A leucine on a β-strand, set among charged and polar neighbours, marks the binding site on this target, a GNAT family acetyltransferase from Eubacteriales. The binder is a 91-residue miniprotein. All structures and outcomes here are computed, and none has been checked by experiment.

Target sequence: MNGNIRKANAQDYQQVERLMQQVHILHANWRPDIYKHCSVVLSEERFLEHIKNEEIVVLEKENSVIGVMIYLTRNISGGLMQDRKILFIDALAVDEKERGNGFGHQLLDYLVRLYKDLQYDGLELQVNAKNLTAMELYTKYGFTPKSINMELL

Starting binder: MISLFSFQHLFDAFIENPGIGSGVVSIENLNYRIRLRYERIDDDEYLVEIEITDKKSGSSVRKEFYIQFKNIYDELKKAFEEVLKEFKESQ

This is the structural model for those sequences.
Amino acid sequence: MNGNIRKANAQDYQQVERLMQQVHILHANWRPDIYKHCSVVLSEERFLEHIKNEEIVVLEKENSVIGVMIYLTRNISGGLMQDRKILFIDALAVDEKERGNGFGHQLLDYLVRLYKDLQYDGLELQVNAKNLTAMELYTKYGFTPKSINMELL
Amino acid sequence: MISLFSFQHLFDAFIENPGIGSGVVSIENLNYRIRLRYERIDDDEYLVEIEITDKKSGSSVRKEFYIQFKNIYDELKKAFEEVLKEFKESQ
């Protein structure tokens, strides 16, 4: 693998927003009833907050940002439920020109090391039902469905 | 600081883990924790406590709400936004 994963910095904004646009455009095309086409997907203000909160990493190749991942901690406890502490993947994007080269897997490997270092119970995410490429990545990586949201329109 | 995505994650944690009666969910990062404690009072209503904490200073804003099950998403969002507004004003 010839990419380097690092914490994002403020100079990464334009490259990160480009990747966020690529993913958002796919969602807006799959579900135009749910997602709008937007001129800005991740505002610079929110991007800088992710950096301040240490919840965003980038994958750099040859001085270009070609991947980004945003994550947060989720805790569940009490009641009739088992206690659980997990990292939730809020966004994972790889430059469309670089897809199929194992960079998504490399980003997931980073989070696996992180949740184990934090002594968390695992990783969770949500994936659009029409995103067959991402579902294949996650399934091959070892994710299994936790729950499924259904709709009748 | 605290985004619309944080509410969606808090809400998803609340409803995706089918609990009957009561429980606690939270989301957090390095600087902030958002905690939701809930107790089902009857078929129609929850008692909910929402707390936002600045983990560096230890300061927090915590409020309780009676939330109707019928419109749970919109009522929780409104409650969350009220706590968030007060938290921001206390900064």

That leucine is target L72. In the starting model, the binder's first strand pairs with the target backbone at T73, N75 and S77. Its first helix lies across target R46, L72, R74, F88 and D90, and the loop after the strand meets target K52 to E55. Each mutant is built on the baseline, the best design so far, and compared with it.

## Mutant 1: E28D

Against the target, E28D makes for an essentially unchanged binder in the prediction. On the binder's first strand, the shorter aspartate keeps glutamate's backbone pairing and packing with target T73. It adds a hydrogen bond to target N75, while binder N29 stops packing against target E55. The exchange brings no clear benefit, and the baseline stays.

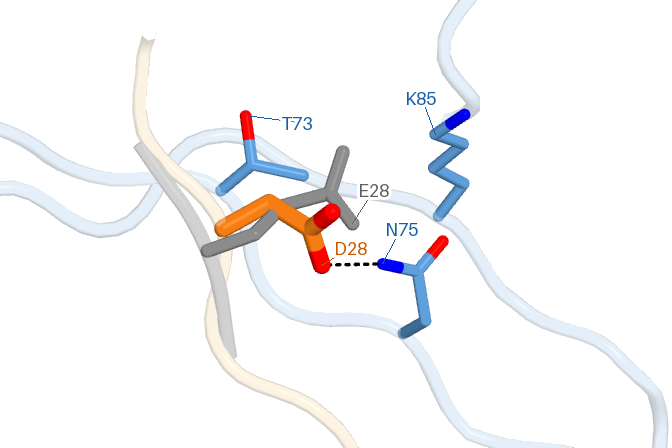
E28D beside target T73, N75 and K85, with the old side chain gray, the new one orange and target residues blue. Throughout, dashed lines are the polar contacts of just the one model drawn; a bond that most other predictions lack is treated as absent in the text.

## Mutant 2: M1F, E28L, L30V

Predicted affinity following M1F, E28L and L30V turns out about the same. At the binder's N-terminus, phenylalanine rests against target E45 and E49, where methionine only grazed the surface. L28 preserves the pairing with target T73, and V30 still meets target N53 and E54. Binder F5 gains contact with target H50, but S26 loses its side-chain hydrogen bond to target N75. These mutations are not kept.

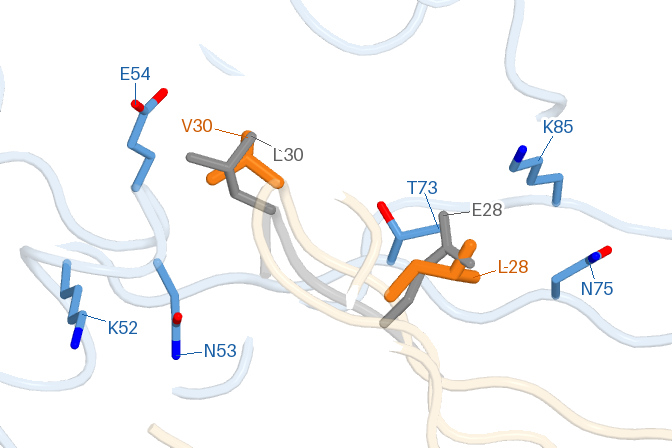
E28L and L30V near target N53, E54 and T73.

## Mutant 3: E16Q

Carrying E16Q, the binder is expected to attach with much the same firmness. Glutamate in the first helix forms a salt bridge with target K146, whereas neutral glutamine only brushes that lysine, R74 and Q126. The bridge therefore seems to contribute little, as is common when water competes for both charges. The baseline retains E16.

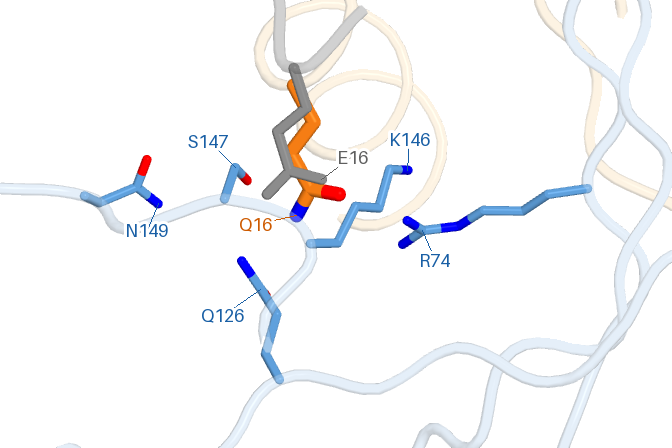
E16Q among target R74, Q126 and K146.

## Mutant 4: F5Q, N17Q, Y32Q

The modelled consequence of F5Q, N17Q and Y32Q is preserved binding. In the first helix, phenylalanine's packing against target R46 gives way to glutamine hydrogen bonds with target R46 and D90, so polar contacts may be replacing nonpolar ones. Loop residue 17 loosens its hold on target M81, which binder P18 now touches. Residue 32, on the second strand, is marginal in both forms. The baseline is unchanged.

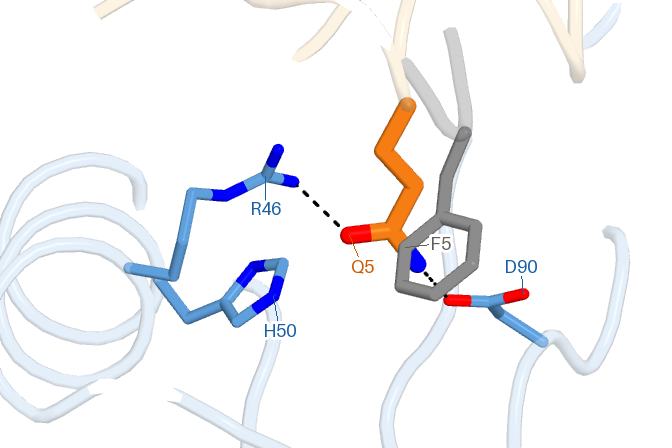
F5Q facing target R46, H50 and D90.

## Mutant 5: M1H

The M1H mutant's affinity is estimated to be close to that of the baseline. Histidine settles against target E49, which methionine scarcely reached, while binder N29 loses its packing with target E55. Chain ends are often mobile, which may limit the value of a contact here. M1H is set aside.

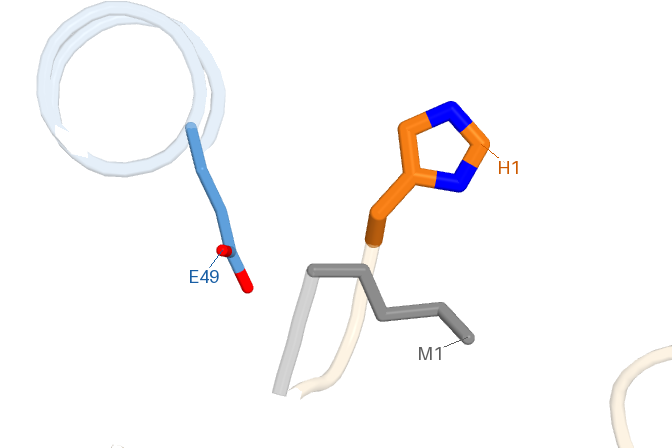
M1H next to target E49.

## Mutant 6: N31D

N31D makes for a worse binder in the prediction, and the mutant cannot be placed reliably on the target. The original loop asparagine hydrogen-bonds to target N53 and the backbone of K52. Aspartate has nearly the same shape but cannot donate a side-chain hydrogen bond, and it brings negative charge toward target E54 and E55. Either could explain the loss. N31 stays.

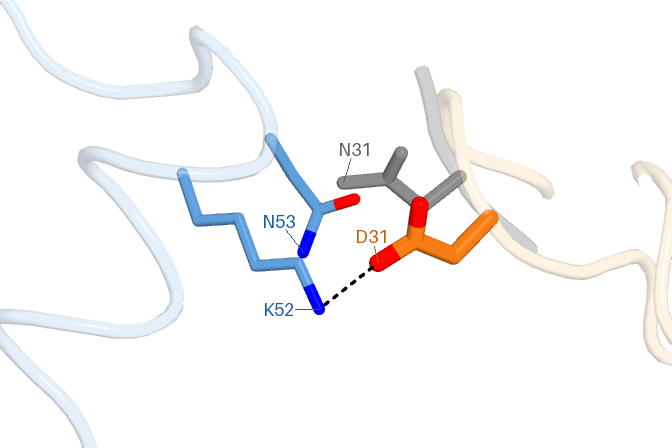
N31D by target K52 and N53.

## Mutant 7: S22A, S26P, E28Q

Computed affinity following S22A, S26P and E28Q turns out far lower, with no dependable model of the complex. All lie on the first strand, where S22 skims the target's G78 to L80 loop, S26 pairs with target N75 and E28 with target T73. Proline is the natural suspect because it lacks the backbone NH used in strand pairing, although its effect is not isolated. The set is discarded.

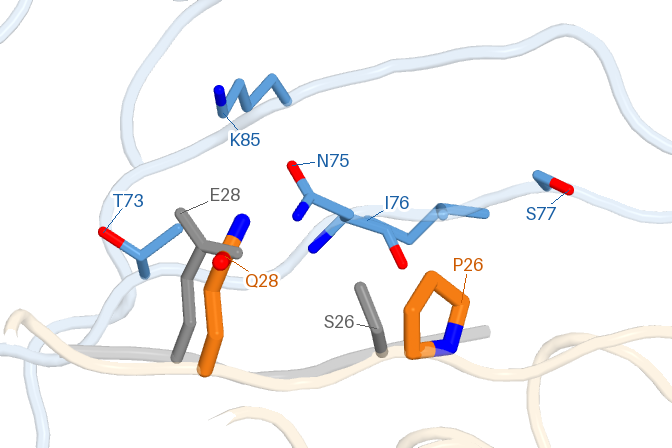
S26P and E28Q along target T73, N75, I76 and S77.

## Mutant 8: H9S, N17Q, P18R

With H9S, N17Q and P18R, the binder is predicted to hold about as firmly as before. H9, in the first helix, lies against target L72, F88 and D90 and hydrogen-bonds to R74 and D90. The small serine hardly reaches this patch. In the following loop, residue 17 shifts from target M81 to I76, and residue 18 makes no lasting contact in either form. The contacts do not explain why losing histidine costs so little. The baseline stands.

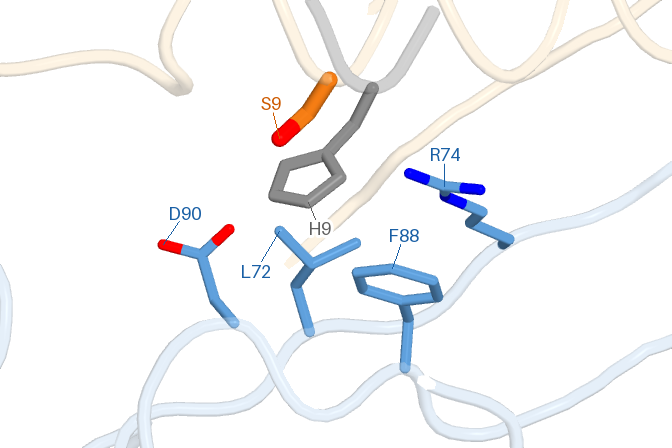
H9S over target L72, R74, F88 and D90.

## Mutant 9: M1H, A13Y, N29M

The predicted consequence of M1H, A13Y and N29M is greatly weakened binding, and no trustworthy arrangement emerges. M1H was tolerated alone, which points toward the other mutations. Helix residue A13 sits against target R74, where tyrosine may be too bulky. Loop residue N29 hydrogen-bonds to target E55, a role methionine cannot fill. Their effects cannot be separated, and none of the mutations is kept.

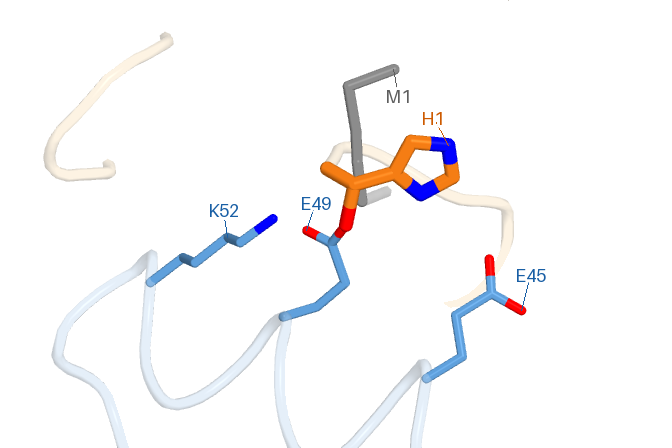
M1H near target E45, E49 and K52.

## Mutant 10: S6Y

The S6Y mutant's affinity is estimated to be far higher than that of the baseline. Serine in the first helix makes no persistent contact. Tyrosine reaches target E49, E55 and L72 and hydrogen-bonds to N53 and E55. Its chemistry appears well matched to this mixed surface, with a ring to cover the leucine and a hydroxyl for the polar rim.

Binder F5 also gains contact with target H50, while the S26 side-chain bond to target N75 and the N29 packing against target E55 are lost. S6Y enters the baseline and is carried forward.

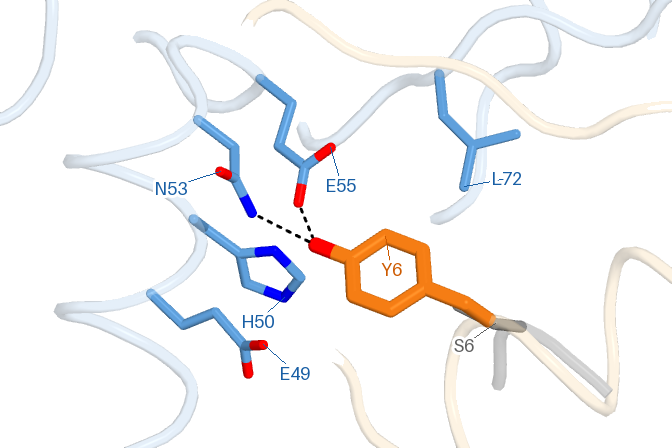
S6Y amid target E49, H50, N53, E55 and L72.

## Mutant 11: I27T

Against the target, I27T makes for a worse binder by computation. Isoleucine on the first strand touches both target L72 and R74, but threonine reaches only L72. Both are β-branched and suit a strand, so the loss probably reflects threonine's smaller, more polar surface. I27 is retained.

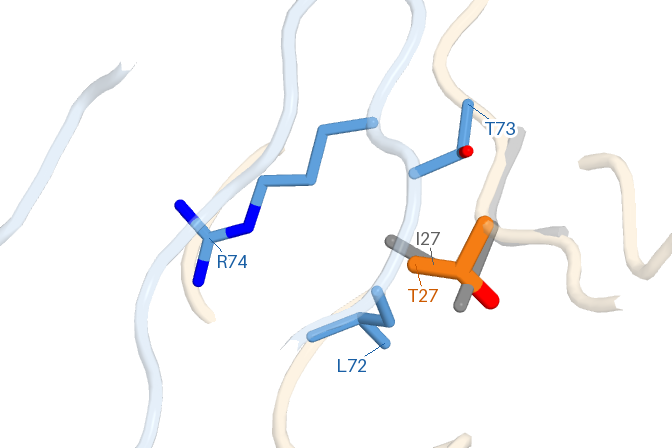
I27T against target L72, T73 and R74.

## Mutant 12: E16W, S22N, I27E

Modelled affinity following E16W, S22N and I27E turns out much lower. Tryptophan trades salt bridges with target R84 and K146 for contact with target N149. N22 keeps the backbone pairing with target G79 and adds a hydrogen bond to it. E27 still touches target L72 and R74 and even forms a salt bridge with the arginine. Placing a charge against the leucine may outweigh that gain, consistent with I27T, but the other mutations could share responsibility. The baseline stays.

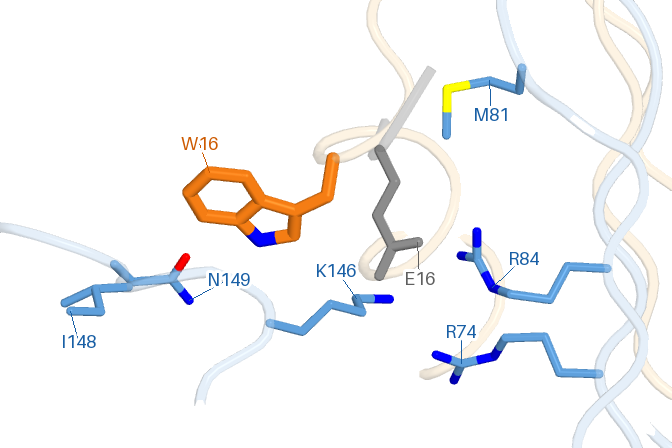
E16W near target R84, K146 and N149.

## Mutant 13: V25E

Carrying V25E, the binder is expected to attach less firmly. Valine on the first strand nestles against target I76, whereas glutamate leaves it and only grazes target N75. Binder A13 regains contact with target R74, and S26 its hydrogen bond to target N75, but these apparently cannot replace the hydrophobic pairing. V25 remains.

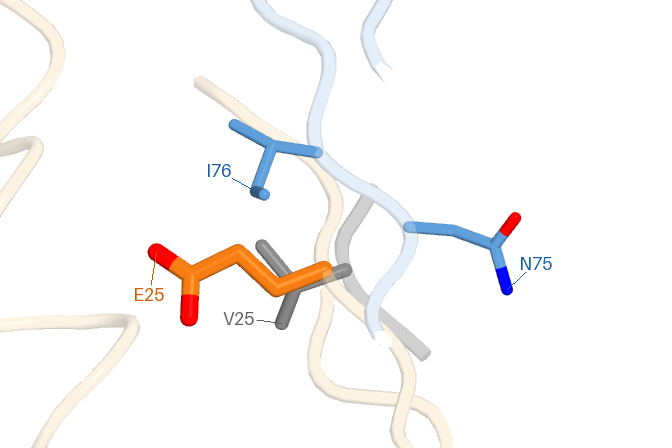
V25E alongside target N75 and I76.

## Mutant 14: G19E

The computed consequence of G19E is preserved binding. Neither glycine nor glutamate at this loop position stays in contact with the target, so the added charge presumably sits in solvent. The mutation is not adopted.

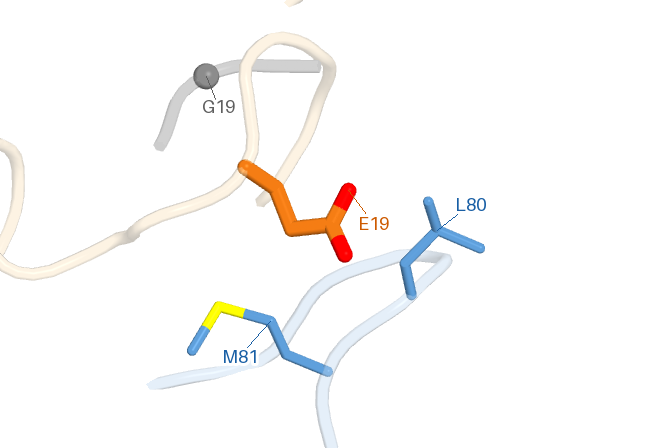
G19E near target L80 and M81, with the old binder laid onto the new pose.

## Mutant 15: E16K

The E16K mutant's affinity is estimated to be near that of the baseline. Glutamate bridges to target R84 and K146 but also lies close to the like-charged target E124. Lysine instead hydrogen-bonds to target Q126, and binder D12 forms a salt bridge with target R74. Together with E16Q, this suggests that the mixed charges here accommodate several polar side chains. E16 stays.

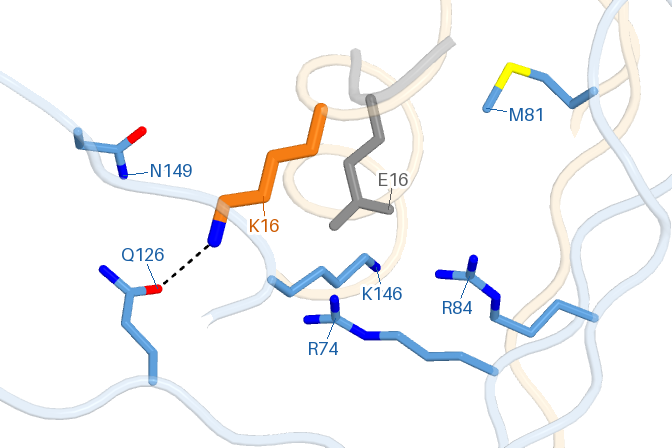
E16K among target R84, Q126 and K146.

## Mutant 16: S26E, E28V, L30K

Together, S26E, E28V and L30K make for a better binder in the prediction. E26 keeps the backbone pairing with target N75 and adds packing and a side-chain hydrogen bond. V28, a good strand former, maintains the contacts with target T73. In the loop, K30 preserves leucine's contacts with target N53 and E54 while adding a backbone bond to N53 and a salt bridge to E54. Any of these may contribute, and all are carried forward.

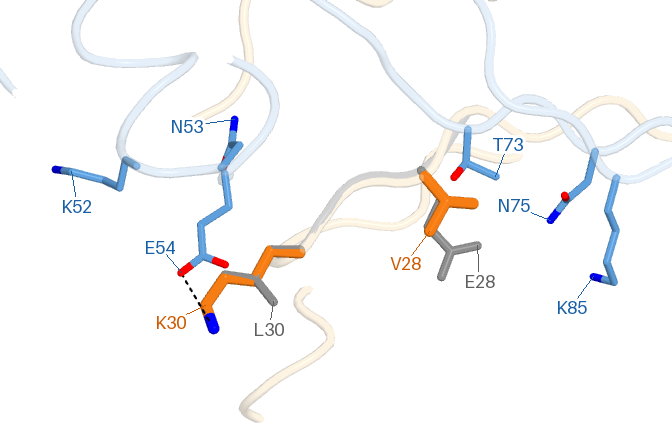
L30K and E28V beside target N53, E54, T73 and N75.

## What the target wants

The best design combines S6Y, S26E, E28V and L30K. It is predicted to bind far better than the starting design, with a confidently modelled interface.

Final binder: MISLFYFQHLFDAFIENPGIGSGVVEIVNKNYRIRLRYERIDDDEYLVEIEITDKKSGSSVRKEFYIQFKNIYDELKKAFEEVLKEFKESQ

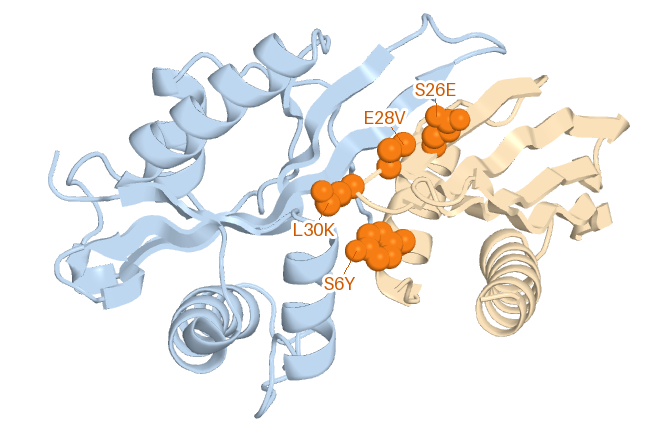
The final complex, with the target pale blue, the binder pale orange and side chains that differ from the start as orange spheres.

The predictions favor a binder strand whose residues 22, 24, 26 and 28 pair with target G79, S77, N75 and T73. Between them, binder positions 25 and 27 need hydrophobic side chains, valine against target I76 and isoleucine against target L72 and R74. The clearest single gain comes from tyrosine at binder position 6, which covers target L72 and hydrogen-bonds to N53 and E55.

In the binder's loop, the models favor asparagine at 31 and, as a group, lysine at 30 with glutamate at 26 and valine at 28. Binder positions 1, 16, 19 and 28 are comparatively permissive.

The changes to avoid are polar or charged residues at 25 and 27 and aspartate at 31. Proline in the paired strand, bulk at 13 and loss of the hydrogen-bonding group at 29 are also suspect, though each appears only in combination with other mutations.